The target was a DUF5615 domain-containing protein. Its binding site combined an exposed, arginine-rich strand with a neighbouring helical surface, where a nonpolar patch was bordered by charged side chains.

Target sequence: MRFLADVGVSMRTVLALRREGHDAMHLREEGLQRLPDDRILEKARREGRIVLTFDLDFGDLLAIGLSDSPSVIVFRLQNETPASVIPKLMSVIGERKEELDSGALVVVEDARYRLRRLPIKESETDR

Starting sequence of the 81-residue minibinder: SPDYEGYQPFNPRVVLYILLKYVKEDPEEAFANLKQAYKELLEMEGFTAQMLREMAAEFGLSALVAEVEAELVAEGIDPDQ

Predicted structure:
């Protein structure tokens, strides 16, 4: 699978994805640390990459735009370290490959995650 | 699959397997990584300390788990609760 990690995501997470055979890039690796959220989504859509982020605003941007891509994985964790992120991320990827390939918003919490297929319709609130 | 009212719980065995692999690959941070993740696993539905001990034995990490559990107990956290 192909990923684009936002600046808040550790390079250790990107390296773990690469070790598992994924094509993962970090925005810092391209010198794009200051890219605005809407431009991150546009870049990820163009490149066929799943966005990895801690910024909940990405979900709102997808909902507002009624966008069917890119897929976004948002981490809503008390502990943002790689030891917390990586096992949860790899679990989601292993379980939801088809949904993530077709367009999905995933919100990852400490003990569970929620998946919504894109586009997010107006009747589906952010819960 | 069961309906979790819009949420999908993590499978604690899958999360634990990936965690232990990560812990083993970073021996200098293994104690800190396992201790912190252990606290999170205790909040996962279907997780038990026995599940962690059994799987950790397969990774050769039983001594590390014992050290982490001793520290959790010293902090007032009972892994078997």
């Amino acid at each position: 699978m192909r990923f684009l990690a936002d600046v808040g995501v550790s390079m250790r997470t990107v390296l773990a994805l690469r070790r598992e055979g994924h094509d993962a890039m970090h925005l810092r690796e391209e010198g794009l640390q200051r890219l605005p959220d809407d431009r991150i989504l546009e870049k990820a859509r163009r490149e066929g990459r799943i966005v990895l982020t801690f910024d909940l605003d990405f979900g709102d941007l997808l909902a507002i735009g009624l966008s069917d891509s890119p897929s976004v994985i948002v981490f809503r964790l008390q502990n943002e370290t790689p030891a917390s992120v990586i096992p949860k991320l790899m679990s989601v990827i292993g379980e939801r490959k088809e949904e993530l390939d077709s367009g999905a918003l995933v919100v990852v919490e400490d003990a569970r995650y929620r998946l919504r297929r894109l586009p997010i319709k107006e009747s589906e609130t952010d819960r | 699959s069961p309906d979790y009212e819009g949420y999908q719980p993590f499978n604690p065995r899958v999360v634990l397997y990936i965690l232990l692999k990560y812990v083993k690959e970073d021996p200098e941070e293994a104690f800190a990584n396992l201790k912190q993740a252990y606290k999170e696993l205790l909040e996962m539905e279907g997780f038990t300390a026995q599940m962690l001990r059994e799987m950790a034995a397969e990774f050769g990490l039983s001594a590390l788990v014992a050290e982490v559990e001793a520290e959790l107990v010293a902090e007032g956290i009972d892994p078997d609760q």

All structures and outcomes described here were computed from a structural model and, although plausible, have not been confirmed by experiment.

In the starting design, the binder's N-terminal loop ran alongside the target strand, with binder Q8 and F10 forming main-chain hydrogen bonds to target Y113 and A111, respectively. Binder helix 1 covered target A83, I86, P87, M90 and S91, while helix 2 reached target N79, S84 and K88. Each design was made from the running best and compared with it.

The replacement Q8N was predicted to be severely damaging. Binder Q8 had paired with the backbone of target Y113, rested against that residue and formed a hydrogen bond to target R96. With asparagine, the binder could not be placed reliably on the target. Asparagine keeps the amide but is one methylene shorter, so lost reach or altered backbone preferences may have unsettled the loop.

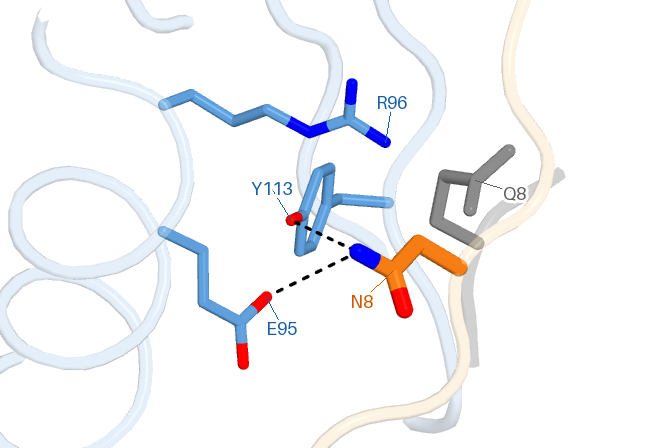
Q8N near target E95, R96 and Y113, with the old side chain in gray, the new one in orange and target residues in blue. Each close-up shows one of several predicted models, with close polar atoms joined by dashes; the text goes by what most predictions agree on, which may be fewer bonds.

F10L was predicted to boost binding greatly and became the running best. In the binder loop, leucine kept the main-chain bond to target A111 and the contacts with K88, R112 and Y113, but no longer reached S91, V92 or V108. Binder Y7 gained hydrogen bonds to target E109 and R114, while those from binder Q8 to target R96 and binder Q36 to target N79 disappeared. The smaller side chain may have let the loop settle better along the strand, despite touching less of the target itself.

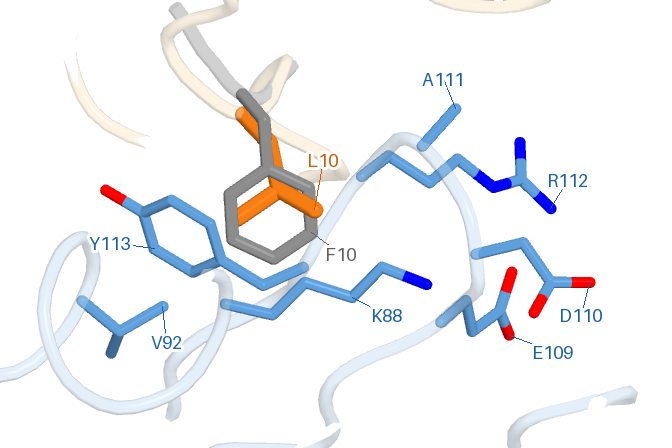
F10L among target K88, V92, A111, R112 and Y113.

The P9L design was predicted to bind worse. Both residues at this loop position only grazed target A111, R112 and Y113, so the contacts did not explain the decline. Proline restricts backbone rotation and may have helped hold its neighbours, binder Q8 and L10, in position for pairing.

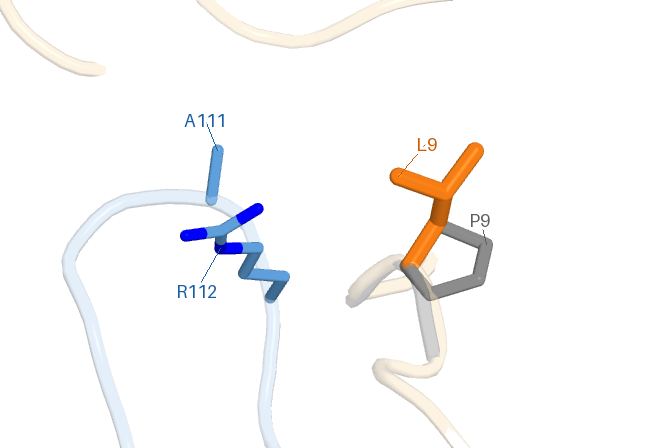
P9L beside target A111 and R112.

D3H + L10Y + M44R was predicted to diminish binding sharply, and the model settled on no dependable arrangement of the complex. Binder D3 had lacked a lasting contact, L10 had sat between target K88 and the strand, and M44 had leaned on target A111. Tyrosine may have been too bulky at position 10, or arginine unwelcome near a basic surface, but the effects could not be separated.

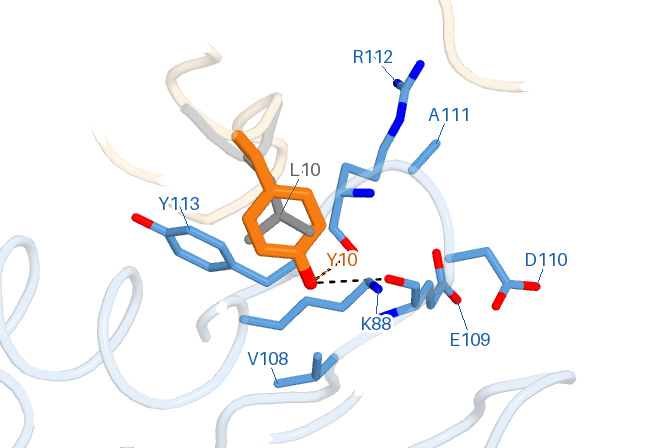
L10Y among target K88, V108, A111, R112 and Y113.

E25Q, in helix 1, was predicted to be tolerated, leaving the running best unchanged. Removing the charge reduced a salt bridge with target R19 to a marginal contact. That pair apparently contributed little, as is common where water competes for charged groups at the rim of an interface.

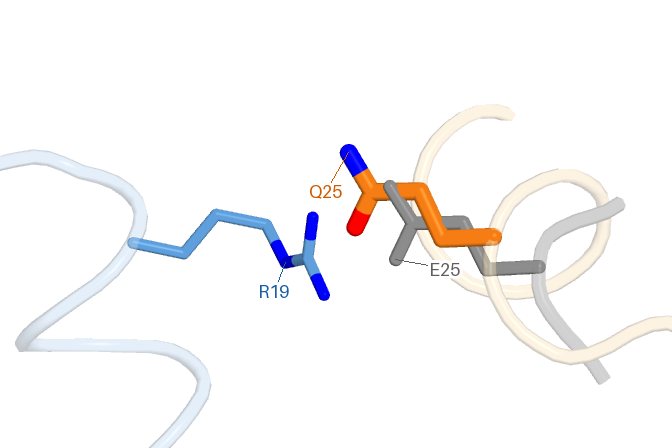
E25Q beside target R19.

The design carrying E5D + L10F + N11Y was predicted to bind far worse. Two loop positions that had hardly met the target gained partners: D5 formed a salt bridge with target R114, and Y11 lay against target E95. F10 again reached target S91, V92 and V108, while binder Y7 lost its hydrogen bond to target R114. Given the earlier comparison at position 10, phenylalanine was a likely contributor, although the other replacements could also have done harm.

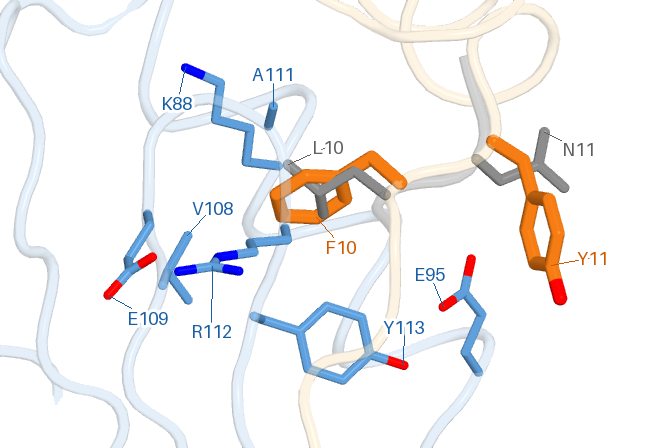
L10F and N11Y with target K88, E95, V108, A111 and Y113.

I18Y was predicted to be advantageous and joined F10L in the running best. On helix 1, isoleucine had contacted target I86, P87 and M90. Tyrosine retained P87 and M90 and extended to target E20, forming a hydrogen bond. Elsewhere, binder Y22 gained a hydrogen bond to target R12, and binder Y7 lost one to target R114. A ring tipped with a hydroxyl plausibly suited this boundary between nonpolar and charged surface.

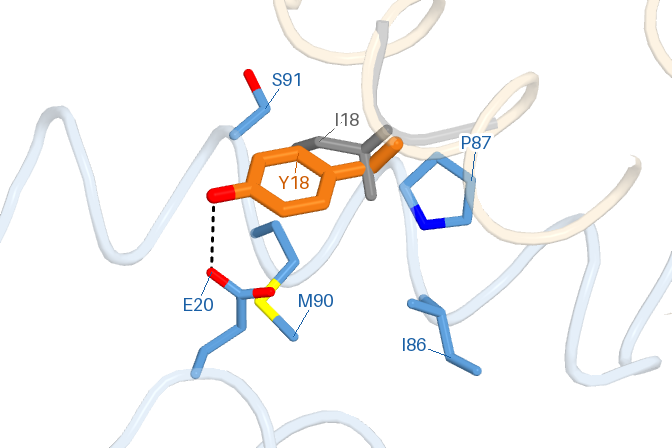
I18Y with target E20, I86, P87 and M90.

Predicted binding was essentially unchanged by L19A, which was not adopted at this point. Alanine on helix 1 still touched target P87, suggesting that the rest of the leucine side chain added little to that contact.

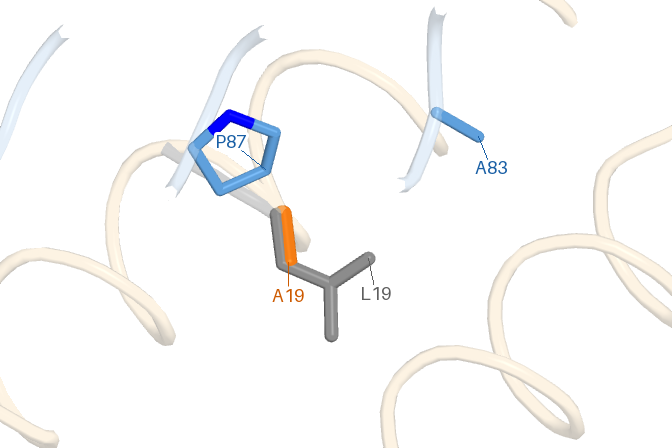
L19A near target A83 and P87.

Q8E + Y18R + E40H was predicted to be highly damaging, and the binder's placement became uncertain. Together, the replacements put a charge on the loop residue paired with target Y113, removed the aromatic ring over target P87 and M90, and withdrew the acidic partner of target K88. With the loop and both helices altered at once, no single cause could be assigned.

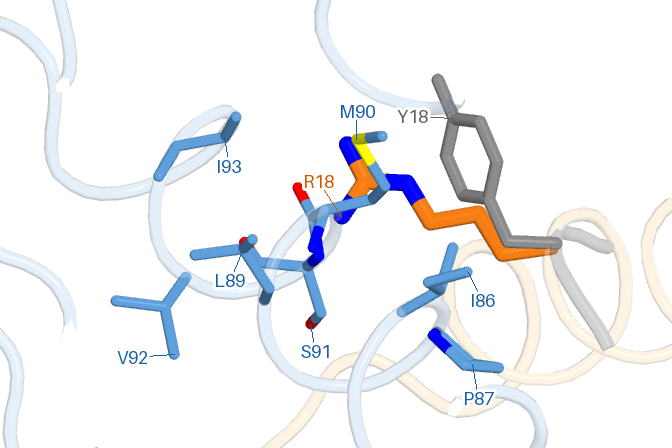
Y18R, with the variant laid onto the earlier design's pose, near target I86, P87, M90 and S91.

The loop replacement Y4E was predicted to be neutral and was not retained. Tyrosine had rested on target R116, whereas glutamate found no consistent partner, and binder D3 lost its main-chain bond to target R117. New hydrogen bonds from binder E5 to target R114 and from binder Q8 to target R96 may have compensated.

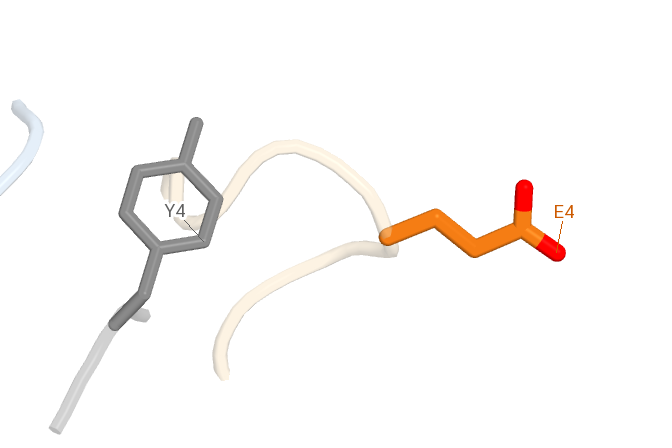
Y4E, with the old binder laid onto the new pose and no target residue close enough to be drawn.

S1N + Y7E + V14T was predicted to be tolerated, and the running best stood. Binder position 1 lost a hydrogen bond to target E124, while threonine kept valine's contact with target S91. Binder E7 formed a salt bridge with target R112, but placed a negative charge beside target E109, to which tyrosine had been hydrogen bonded. These gains and losses may have offset each other.

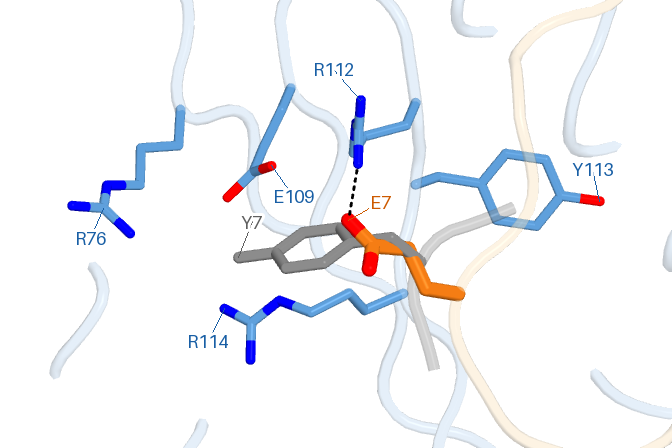
Y7E near target E109, R112 and R114.

E5H was predicted to diminish binding. In the running best, binder E5 formed a salt bridge with target R96 and a main-chain bond with target L115. Histidine still touched L115 but made neither bond, and binder Y4 lost contact with target R116. The glutamate therefore seemed to help secure this stretch of loop, despite lying near the like-charged target E99.

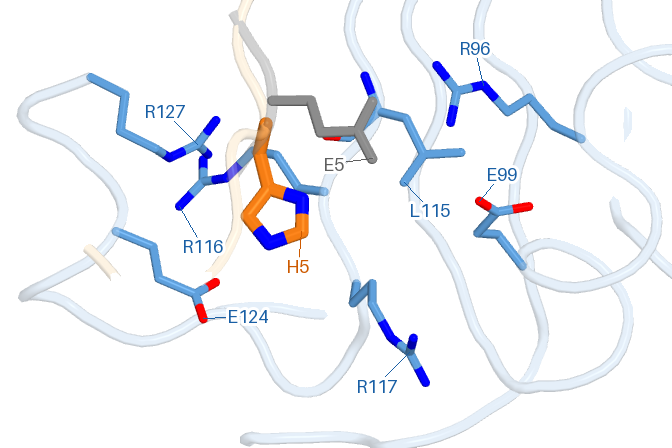
E5H with target R96, E99, L115 and R116.

With D26N, predicted binding stayed about level, and the replacement was not kept. This residue, in the loop after helix 1, lost its salt bridge to target R12, but binder E29 formed one instead. The nearby acid may have made D26 dispensable.

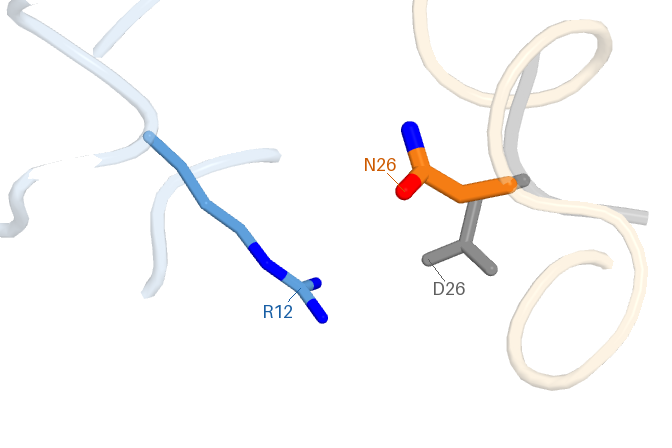
D26N beside target R12.

Y4F + K21R + E40Q was also predicted to be tolerated without displacing the running best. Binder F4 lost the contact with target R116. R21 preserved the salt bridge to target E20 but pressed close to the positively charged target R19. On helix 2, Q40 exchanged the salt bridge with target K88 for hydrogen bonds to K88 and D110, suggesting that a neutral polar residue could serve here, at least in this combination.

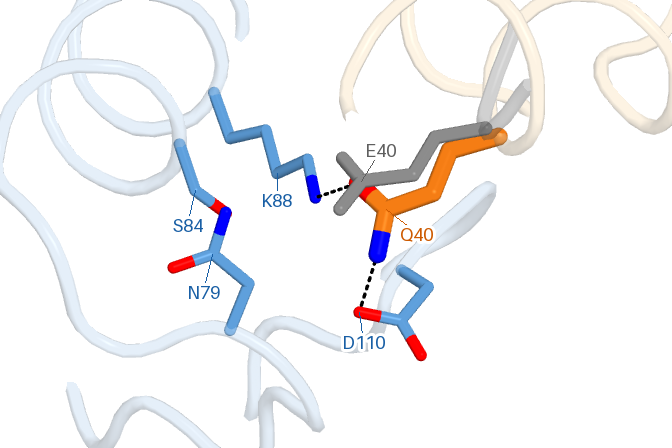
E40Q with target N79, S84, K88 and D110.

The L19A + E40D + E43Q design was predicted to bind better and became the running best. Binder A19 remained against target P87. The shorter D40 kept the salt bridge to target K88, lay against that residue and added a hydrogen bond to target S84, while Q43 only brushed target D110 and A111. Binder Q36 also gained a hydrogen bond to target N79 and contact with A83. Because L19A alone had been neutral, a closer fit of helix 2 was a plausible explanation, although neither replacement there was tested alone.

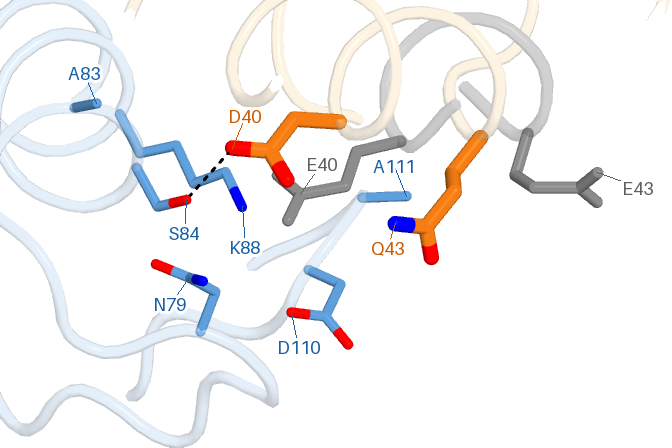
E40D and E43Q with target N79, S84, K88, D110 and A111.

A large loss of binding was predicted for V15E. On helix 1, glutamate kept valine's contact with target P87 and formed a salt bridge to target K88, but binder D40 lost both its salt bridge and its packing with that lysine. The new pair thus came at the expense of an existing one, and probably also carried the cost of partly burying a charge on the nonpolar patch.

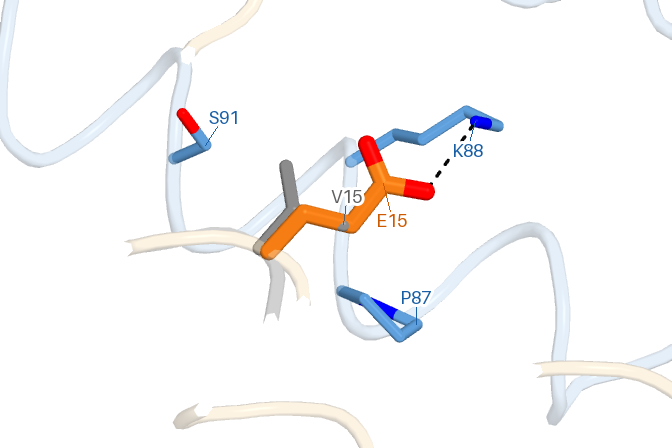
V15E near target P87, K88 and S91.

Y4F on its own was predicted to be tolerated and was not carried forward. Phenylalanine maintained the loop's contact with target R116 and also met target R114, so the tyrosine hydroxyl appeared unnecessary.

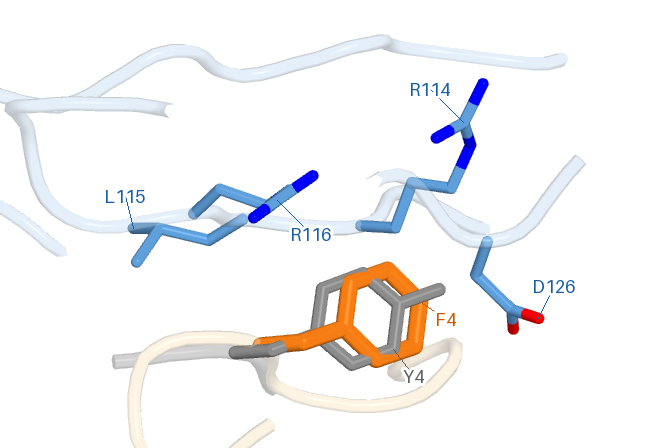
Y4F beside target R114, L115 and R116.

N11E made no appreciable difference to predicted binding, and the running best remained. Asparagine had only skimmed target S91, and glutamate made similarly faint contact with target S91 and E95, consistent with a loop position at the edge of the interface.

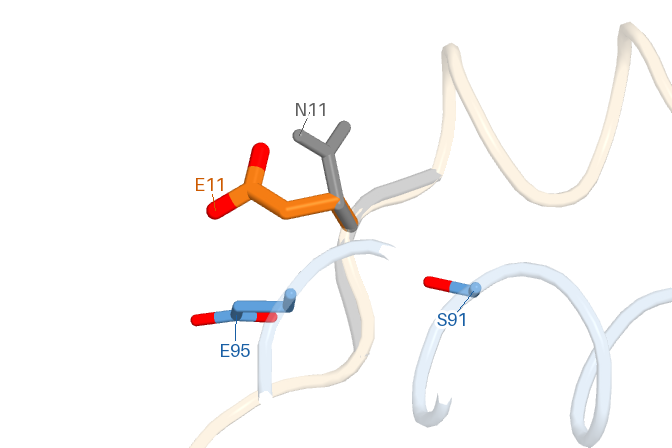
N11E near target S91 and E95.

The best design overall carried F10L + I18Y + L19A + E40D + E43Q. It was predicted to bind far better than the starting design, and its interface was modelled with confidence.

Final sequence: SPDYEGYQPLNPRVVLYYALKYVKEDPEEAFANLKQAYKDLLQMEGFTAQMLREMAAEFGLSALVAEVEAELVAEGIDPDQ

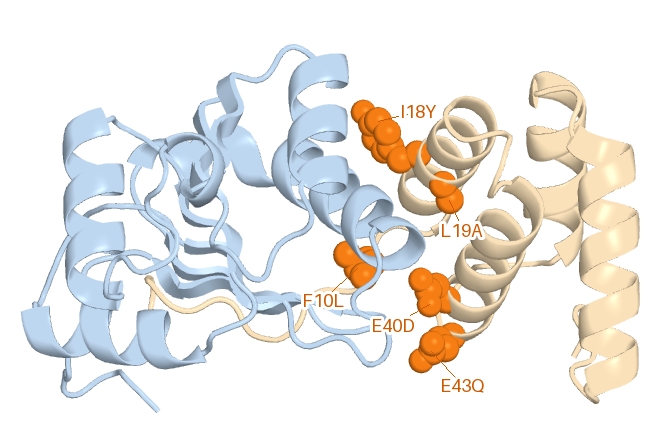
The whole final complex, with the target in pale blue, the binder in pale orange and side chains that differ from the start as orange spheres.

Overall, the predictions favored a binder whose loop paired with the target backbone through positions 3, 5, 8 and 10, spanning target A111 to R117. Within that loop they preferred glutamate at 5 near target R96, glutamine at 8, proline at 9, and leucine over phenylalanine at 10. On helix 1 they favored uncharged cover for target P87 and M90, with valine at 15, a tyrosine at 18 reaching toward target E20, and either alanine or leucine at 19. On helix 2, the best combination placed aspartate at 40 against target S84 and K88.

Binder positions 4 and 11 accepted the single replacements tried, and the salt bridges from positions 25 and 26 were individually expendable. The predictions argued against shortening binder Q8, replacing P9 with leucine or E5 with histidine, placing an aromatic ring at 10, or introducing an acid at 15 that could compete for target K88.